Researcher: The target is a bacterial haloalkane dehalogenase: MDVLRTPYERFTDLPGFPFDPHYVEVGGLRMHYLDEGPAGGDVVLLLHGEPSWSYLYRTMIPVLVDAGLRAVAIDLVGFGRSDKPADRADYTYQAHVDWTWGAVAALGLADITLVCQD

The starting nanobody is: QVQLVESGGGLVQAGGSLRLSCVVSGSTFSSNIYGWYRQAPGKQRELVAAILDEGGTYYVDSVKGRFTISKDNAKKTVYLQMNSLKPEDTADYFCNLRYADEVYRSVWGQGTQVTVSS

Predicted structure:
């Protein structure tokens, strides 16, 4: 599988996006996520859709954190700071399900409240 | 100057419904995150629901399935539809916005009282 990685320089100086990047490996791919708020807080998982990425949630994250919640926003494979398989045939619906839930499992997230782009 | 004016509160029997409205005037309506908060006597103000135009909605567990947050961009109004009301929902309800460019700056309304009788 040929994989593209966007140079970090493309992500500097983003307005309203002071959050530290975090990475997790899923199936040989590096997935980016944000993880803000108290470590023991109830988890809110923020999932973007096409063509966005975790930047979408930059205004929601502080609202959740101020409420004492732990906000976790994942960049889907192929978007934002996550690895980008070069072949479009690798991007199936089932692959996205497996990658995304693989990241959730690797991070040990449980009792999740889901927020997703509609 | 940006102003938020809530209305729609009142006295209602348990099991009943109310719709709260928050009219936004002054600045632009789009690209901000809006929330409903509530404060019962002797309690801290808590986040009830939040809405982001392109990113979806959040609800605190105690109101899921009963409350719905929504927006009308043409009327510059944020709504909270409150169904199956319980005495525990009795509180002052406040509309809040945060600016997309200044995510830590917020504006509050004056609030509207909701009283749920048993």
């Amino acid at each position: 599988m040929d994989v593209l990685r966007t140079p970090y320089e493309r992500f500097t100086d983003l307005p309203g996006f002071p959050f530290d990047p975090h990475y997790v490996e899923v199936g040989g791919l590096r997935m980016h996520y944000l993880d803000e708020g108290p470590a023991g807080g109830d988890v809110v998982l923020l999932l973007h859709g096409e063509p966005s990425w975790s930047y979408l949630y930059r205004t929601m994250i502080p609202v959740l954190v101020d409420a004492g919640l732990r906000a976790v926003a994942i960049d889907l494979v192929g978007f934002g700071r996550s690895d980008k398989p070069a072949d479009r045939a690798d991007y199936t619906y089932q692959a996205h399900v497996d990658w995304t839930w693989g990241a959730v499992a690797a991070l040990g997230l449980a009792d999740i409240t889901l927020v997703c782009q509609d | 100057q940006v102003q938020l004016v809530e209305s729609g509160g009142g006295l209602v029997q348990a099991g009943g419904s109310l719709r709260l409205s928050c009219v936004v005037s002054g600045s632009t309506f789009s690209s901000n995150i809006y929330g409903w908060y509530r404060q019962a006597p002797g309690k801290q103000r808590e986040l009830v629901a939040a809405i982001l135009d392109e990113g979806g909605t959040y609800y605190v567990d105690s109101v899921k399935g009963r409350f719905t947050i929504s927006k009308d961009n043409a009327k510059k109004t944020v709504y909270l539809q409150m169904n199956s009301l319980k005495p525990e929902d009795t509180a002052d309800y406040f509309c809040n916005l945060r600016y997309a460019d200044e995510v830590y700056r917020s504006v509050w309304g004056q609030g509207t009282q909701v009283t749920v009788s048993s």

How does it sit?

Modeller: The structures and outcomes here are predicted rather than measured, and may not reflect real binding. Numbering runs sequentially along each chain, without an antibody scheme.

The binder lies mainly against a helical stretch of the target. Its CDR1 Ile33 rests on target Thr59, Met60 and Val63, and its framework Leu47 on target Val63 and Ala67. In CDR2, Leu52 meets target Tyr57 and Met60, Glu54 touches target Leu56 and makes a backbone hydrogen bond to Gln117, and Tyr58 covers target Val44, Leu64, Leu69, Thr113 and Val115. In CDR3, Arg98 touches target Val63 and forms a salt bridge with Asp66, while Val103 meets target Pro62.

Researcher: In the model, does L52A in CDR2 tighten or loosen the complex?

Modeller: It loosens the modelled complex greatly. Leucine rests against target Tyr57 and Met60, whereas alanine only grazes Thr59 and Met60. A new hydrogen bond from binder Asp61 to target Thr113 apparently cannot replace that hydrophobic contact.

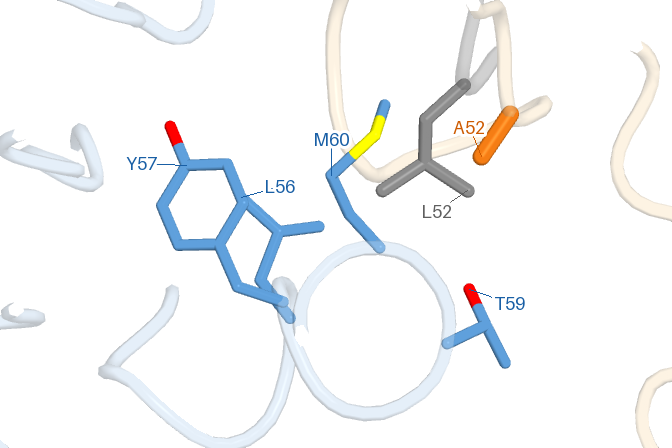
L52A near target Tyr57 and Met60, with the old side chain gray, the new one orange and target residues blue. Dashes in these pictures mark polar contacts in a single prediction; the text goes by what most predictions agree on, which may be fewer bonds.

Researcher: Is A100L in CDR3 likely to harm binding?

Modeller: Yes, it is predicted to be very harmful. Alanine lightly touches target Arg58 and Thr59, and with leucine the binder has no reliable placement. There may be too little room for a larger side chain.

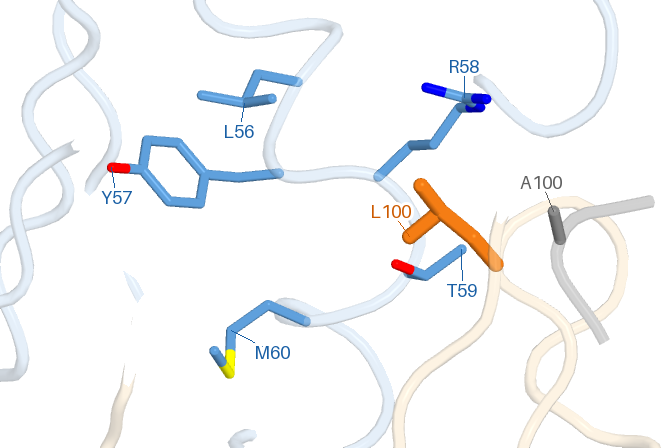
A100L overlaid on the earlier pose, near target Arg58 and Thr59.

Researcher: Would G55N in CDR2 tighten or loosen the grip?

Modeller: Loosen it sharply, the prediction says. Glycine just brushes target Gln117, and the mutant's position is uncertain. The loop may need glycine's small size or backbone freedom.

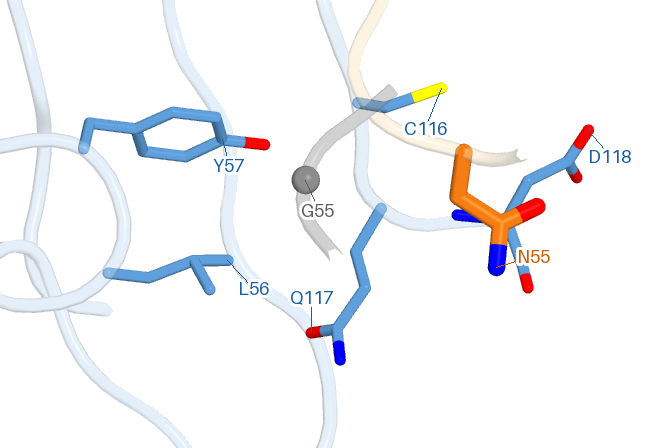
G55N overlaid on the earlier pose, near target Tyr57 and Gln117.

Researcher: Do E54F and G55S together tighten or loosen the complex?

Modeller: The computed complex is much looser. The original CDR2 pair lies by target Leu56 and Gln117, but the mutant cannot be placed with confidence. Either the bulky ring or the loss of glycine could be responsible.

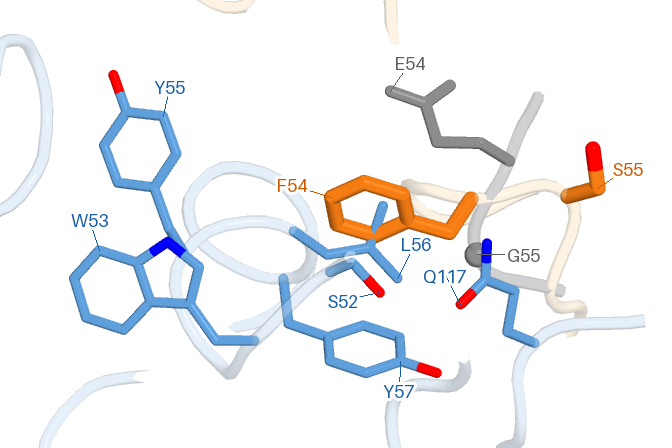
E54F and G55S overlaid on the earlier pose, near target Leu56 and Gln117.

Researcher: Is I33L in CDR1 likely to be harmful?

Modeller: No, a large benefit is predicted, making this the best design so far. Leucine keeps isoleucine's partners, target Thr59, Met60 and Val63. Binder Glu54 leaves target Leu56, but CDR3 gains: Arg98 reaches target Thr59, Val103 reaches target Gly16, and Ala100 makes a backbone hydrogen bond to target Arg58. Moving the side chain's branch point may let the binder settle better.

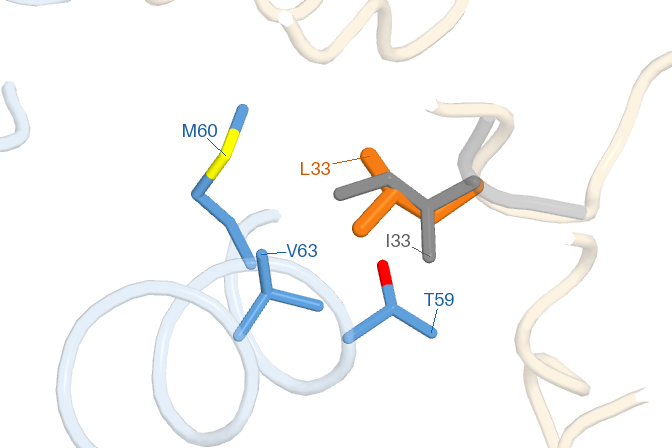
I33L beside target Thr59, Met60 and Val63.

Researcher: With Leu33 carried forward, would L52H tighten or loosen the grip?

Modeller: Loosen it considerably, in the model. Binder Leu52 now lies against target Leu56 and Tyr57. Histidine touches target Leu56 and hydrogen-bonds to its backbone but loses Tyr57, suggesting that a polar ring is a poor substitute here.

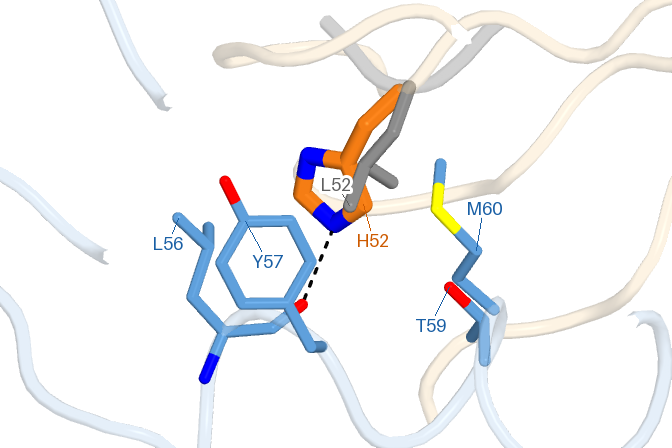
L52H beside target Leu56 and Tyr57.

Researcher: Does E54D tighten or loosen the complex?

Modeller: It loosens the predicted complex greatly. Binder Glu54 shares a backbone-to-backbone hydrogen bond with target Asp118, while the mutant has no dependable pose. Aspartate holds the same charge nearer the backbone, which might disturb the loop.

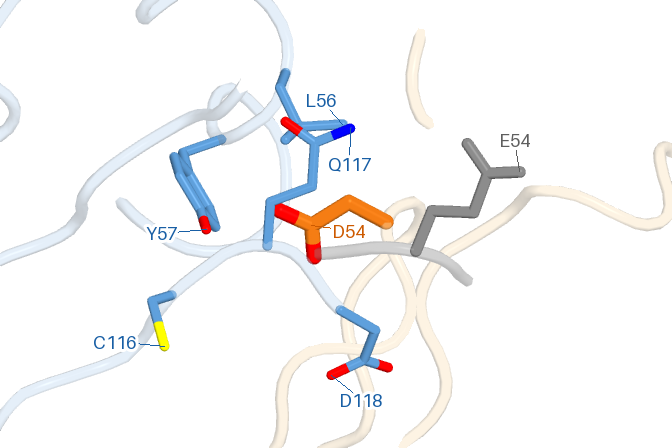
E54D overlaid on the earlier pose, near target Gln117 and Asp118.

Researcher: Is L52A with G56H, both in CDR2, likely to hurt?

Modeller: Yes, severe harm is expected. The edits replace the leucine against target Leu56 and Tyr57 and a glycine skimming target Met60, Cys116 and Asp118, and no trustworthy pose results. L52A was already damaging alone, so this says little about histidine.

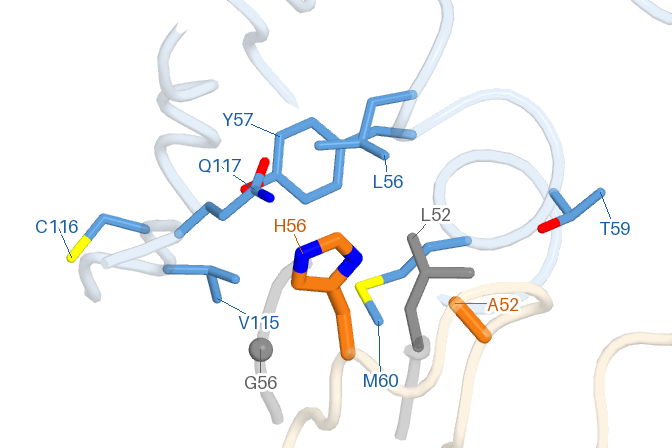
L52A and G56H near target Tyr57, Met60 and Cys116.

Researcher: Would E54A tighten or loosen the grip?

Modeller: Neither, likely; the prediction is about the same, so Glu54 stays. Alanine loses the backbone bond and only brushes target Leu56, Gln117 and Asp118. The glutamate's charge seems dispensable.

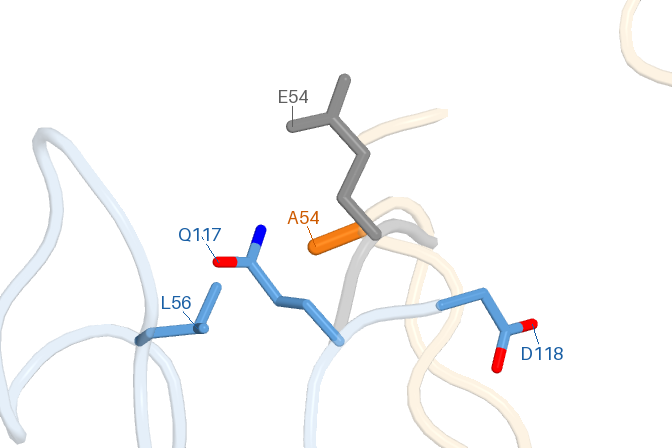
E54A beside target Leu56, Gln117 and Asp118.

Researcher: Do G55S in CDR2 and Y104N in CDR3 tighten or loosen the complex?

Modeller: They loosen the modelled complex markedly. Serine loses glycine's backbone hydrogen bond to target Tyr57, barely reaching Cys116 and Gln117. Binder Tyr104 lies on target Pro18 and Pro62, whereas asparagine finds no lasting partner. Aromatic rings pack well against prolines, but either edit could explain the loss.

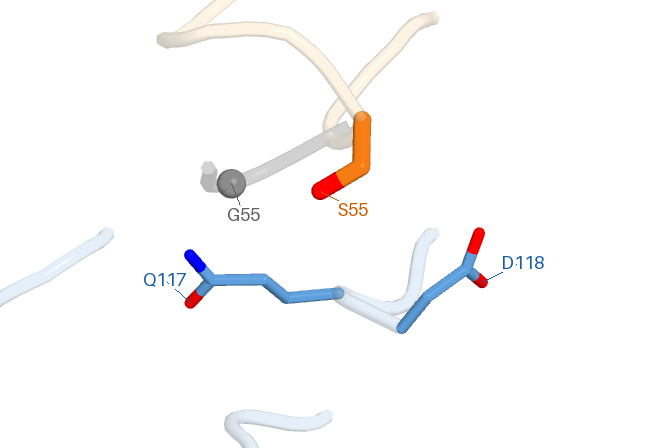
G55S near target Gln117 and Asp118, with the old binder overlaid on the new pose.

Researcher: Is L52V likely to harm binding?

Modeller: Yes, it is predicted to be harmful, though less so than alanine or histidine there. Valine keeps target Tyr57 and trades Leu56 for Met60, while binder Gly55 loses its bond to Tyr57. Leucine's length seems to matter alongside its hydrophobicity.

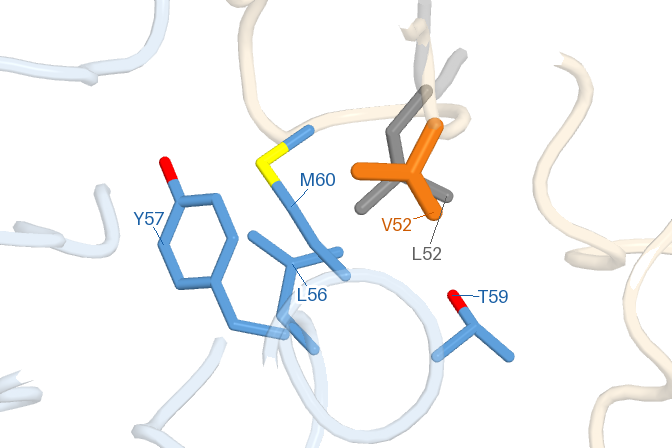
L52V beside target Leu56, Tyr57 and Met60.

Researcher: Would L33V in CDR1 with Y58W in CDR2 tighten or loosen the grip?

Modeller: Neither, by the prediction, so they are not kept. Valine retains leucine's partners, and tryptophan covers tyrosine's patch except target Thr113. Binder Ser31 and Tyr104 gain hydrogen bonds while Ala100 and Val103 lose contacts, so gains and losses may cancel.

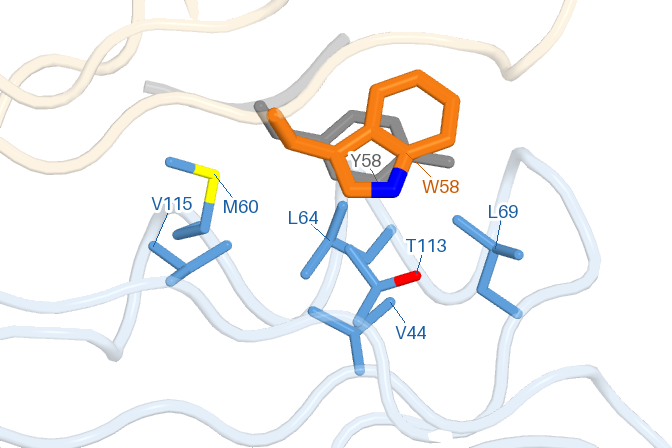
Y58W beside target Val44, Leu64, Leu69 and Val115.

Researcher: Does G56I in CDR2 tighten or loosen the complex?

Modeller: It tightens the modelled complex, giving the best design so far. Where glycine hardly touched anything, isoleucine lies against target Leu56, Tyr57 and Gln117. Filling that space plausibly outweighs the contacts lost elsewhere, including binder Gly55's bond to target Tyr57.

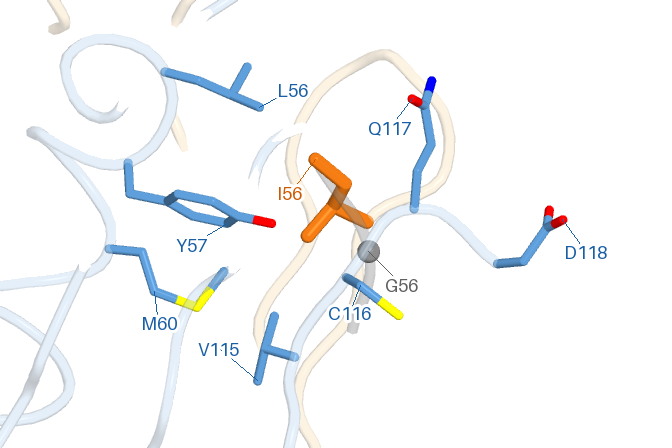
G56I beside target Leu56, Tyr57 and Gln117.

Researcher: With Ile56 kept, is T57L in CDR2 plus R98N in CDR3 likely to be harmful?

Modeller: Yes, the predicted harm is large, and the pose becomes uncertain. Binder Thr57 only grazes target Val115, but Arg98 runs along target Thr59, Pro62 and Val63 and pairs with Asp66. Short, neutral asparagine cannot form that salt bridge, a plausible cause, though neither edit is tested alone.

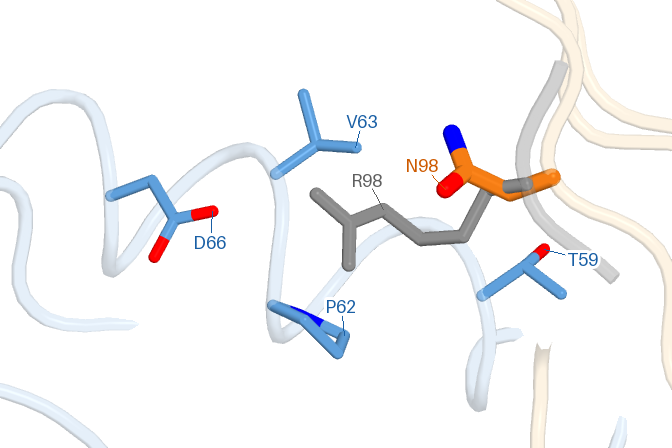
R98N overlaid on the earlier pose, near target Val63 and Asp66.

Researcher: Would Y104E in CDR3 tighten or loosen the grip?

Modeller: Loosen it greatly, the model suggests, leaving no reliable placement. A charged glutamate is probably a poor replacement for a ring resting on target Pro18 and Pro62.

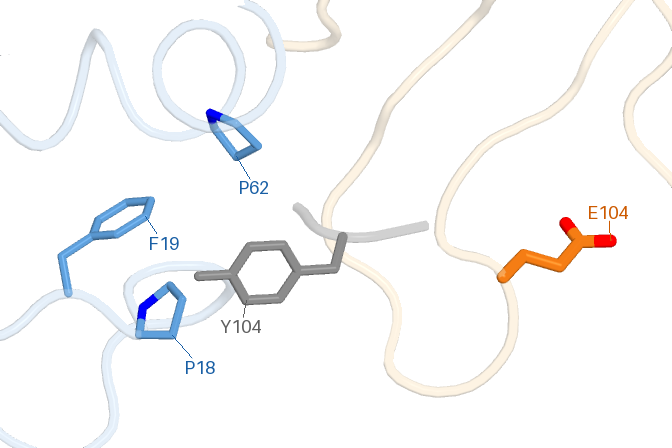
Y104E overlaid on the earlier pose, near target Pro18, Phe19 and Pro62.

Researcher: Do E54L and Y58F in CDR2 tighten or loosen the complex?

Modeller: They tighten the computed complex, and this becomes the best design so far. Leucine keeps glutamate's contact with target Gln117 and regains the backbone bond to Asp118. Phenylalanine holds target Val44, Leu64 and Leu69 and adds Met60 and Val115. Binder Ala50 also reaches target Met60, and Leu33 regains target Val63. Dropping the hydroxyl may suit this greasy patch, but the credit belongs to the pair.

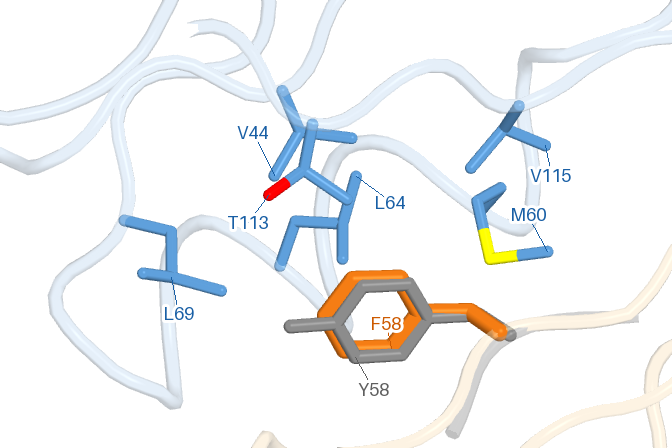
Y58F beside target Val44, Met60, Leu64, Leu69 and Val115.

Researcher: On that design, is I56K in CDR2 with V103L in CDR3 likely to hurt?

Modeller: Yes, a severe loss is predicted, with no dependable pose. Lysine puts a charge where isoleucine meets target Leu56, Tyr57 and Gln117. Leucine may crowd valine's place among target Gly16, Pro18, Arg58, Thr59 and Pro62. Their effects cannot be separated.

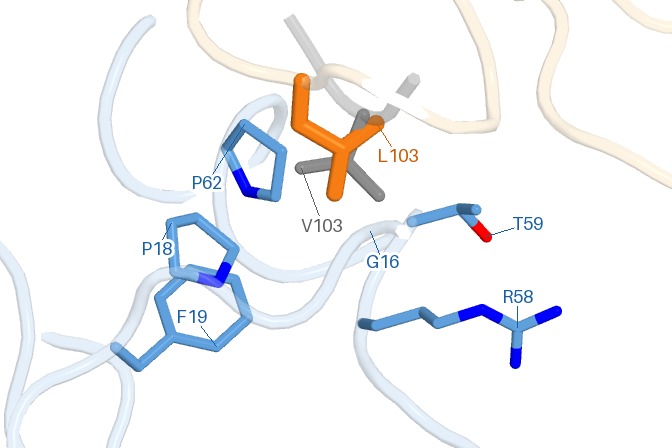
V103L near target Gly16, Pro18 and Pro62.

Researcher: Which design is best overall?

Modeller: The one carrying I33L, E54L, G56I and Y58F. It is predicted to bind far better than the start, with a confidently modelled interface: QVQLVESGGGLVQAGGSLRLSCVVSGSTFSSNLYGWYRQAPGKQRELVAAILDLGITFYVDSVKGRFTISKDNAKKTVYLQMNSLKPEDTADYFCNLRYADEVYRSVWGQGTQVTVSS

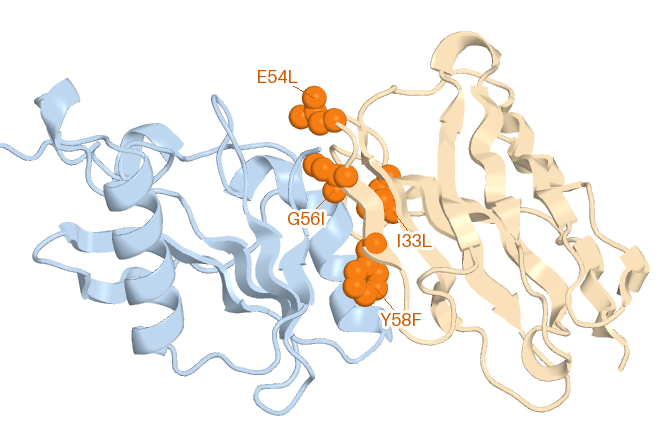
The final complex, with the target pale blue, the binder pale orange and the side chains changed by I33L, E54L, G56I and Y58F as orange spheres.

Researcher: What does this target want from a binder?

Modeller: The predictions favor closely fitted hydrophobic side chains. Binder Leu33, Leu47 and Leu52 cover the helical surface around target Met60 and Val63, Ile56 fills the space by target Leu56 and Tyr57, and Phe58 occupies the patch around target Val44 and Leu64. In CDR3, they favor keeping Arg98 opposite target Asp66, and Val103 and aromatic Tyr104 against target Pro18 and Pro62.

They also favor leaving binder Gly55 and Ala100 small, and avoiding shorter or polar residues at binder position 52, aspartate at 54 and glutamate at 104. The case against lysine at 56 or asparagine at 98 is less certain, since each comes with a second edit.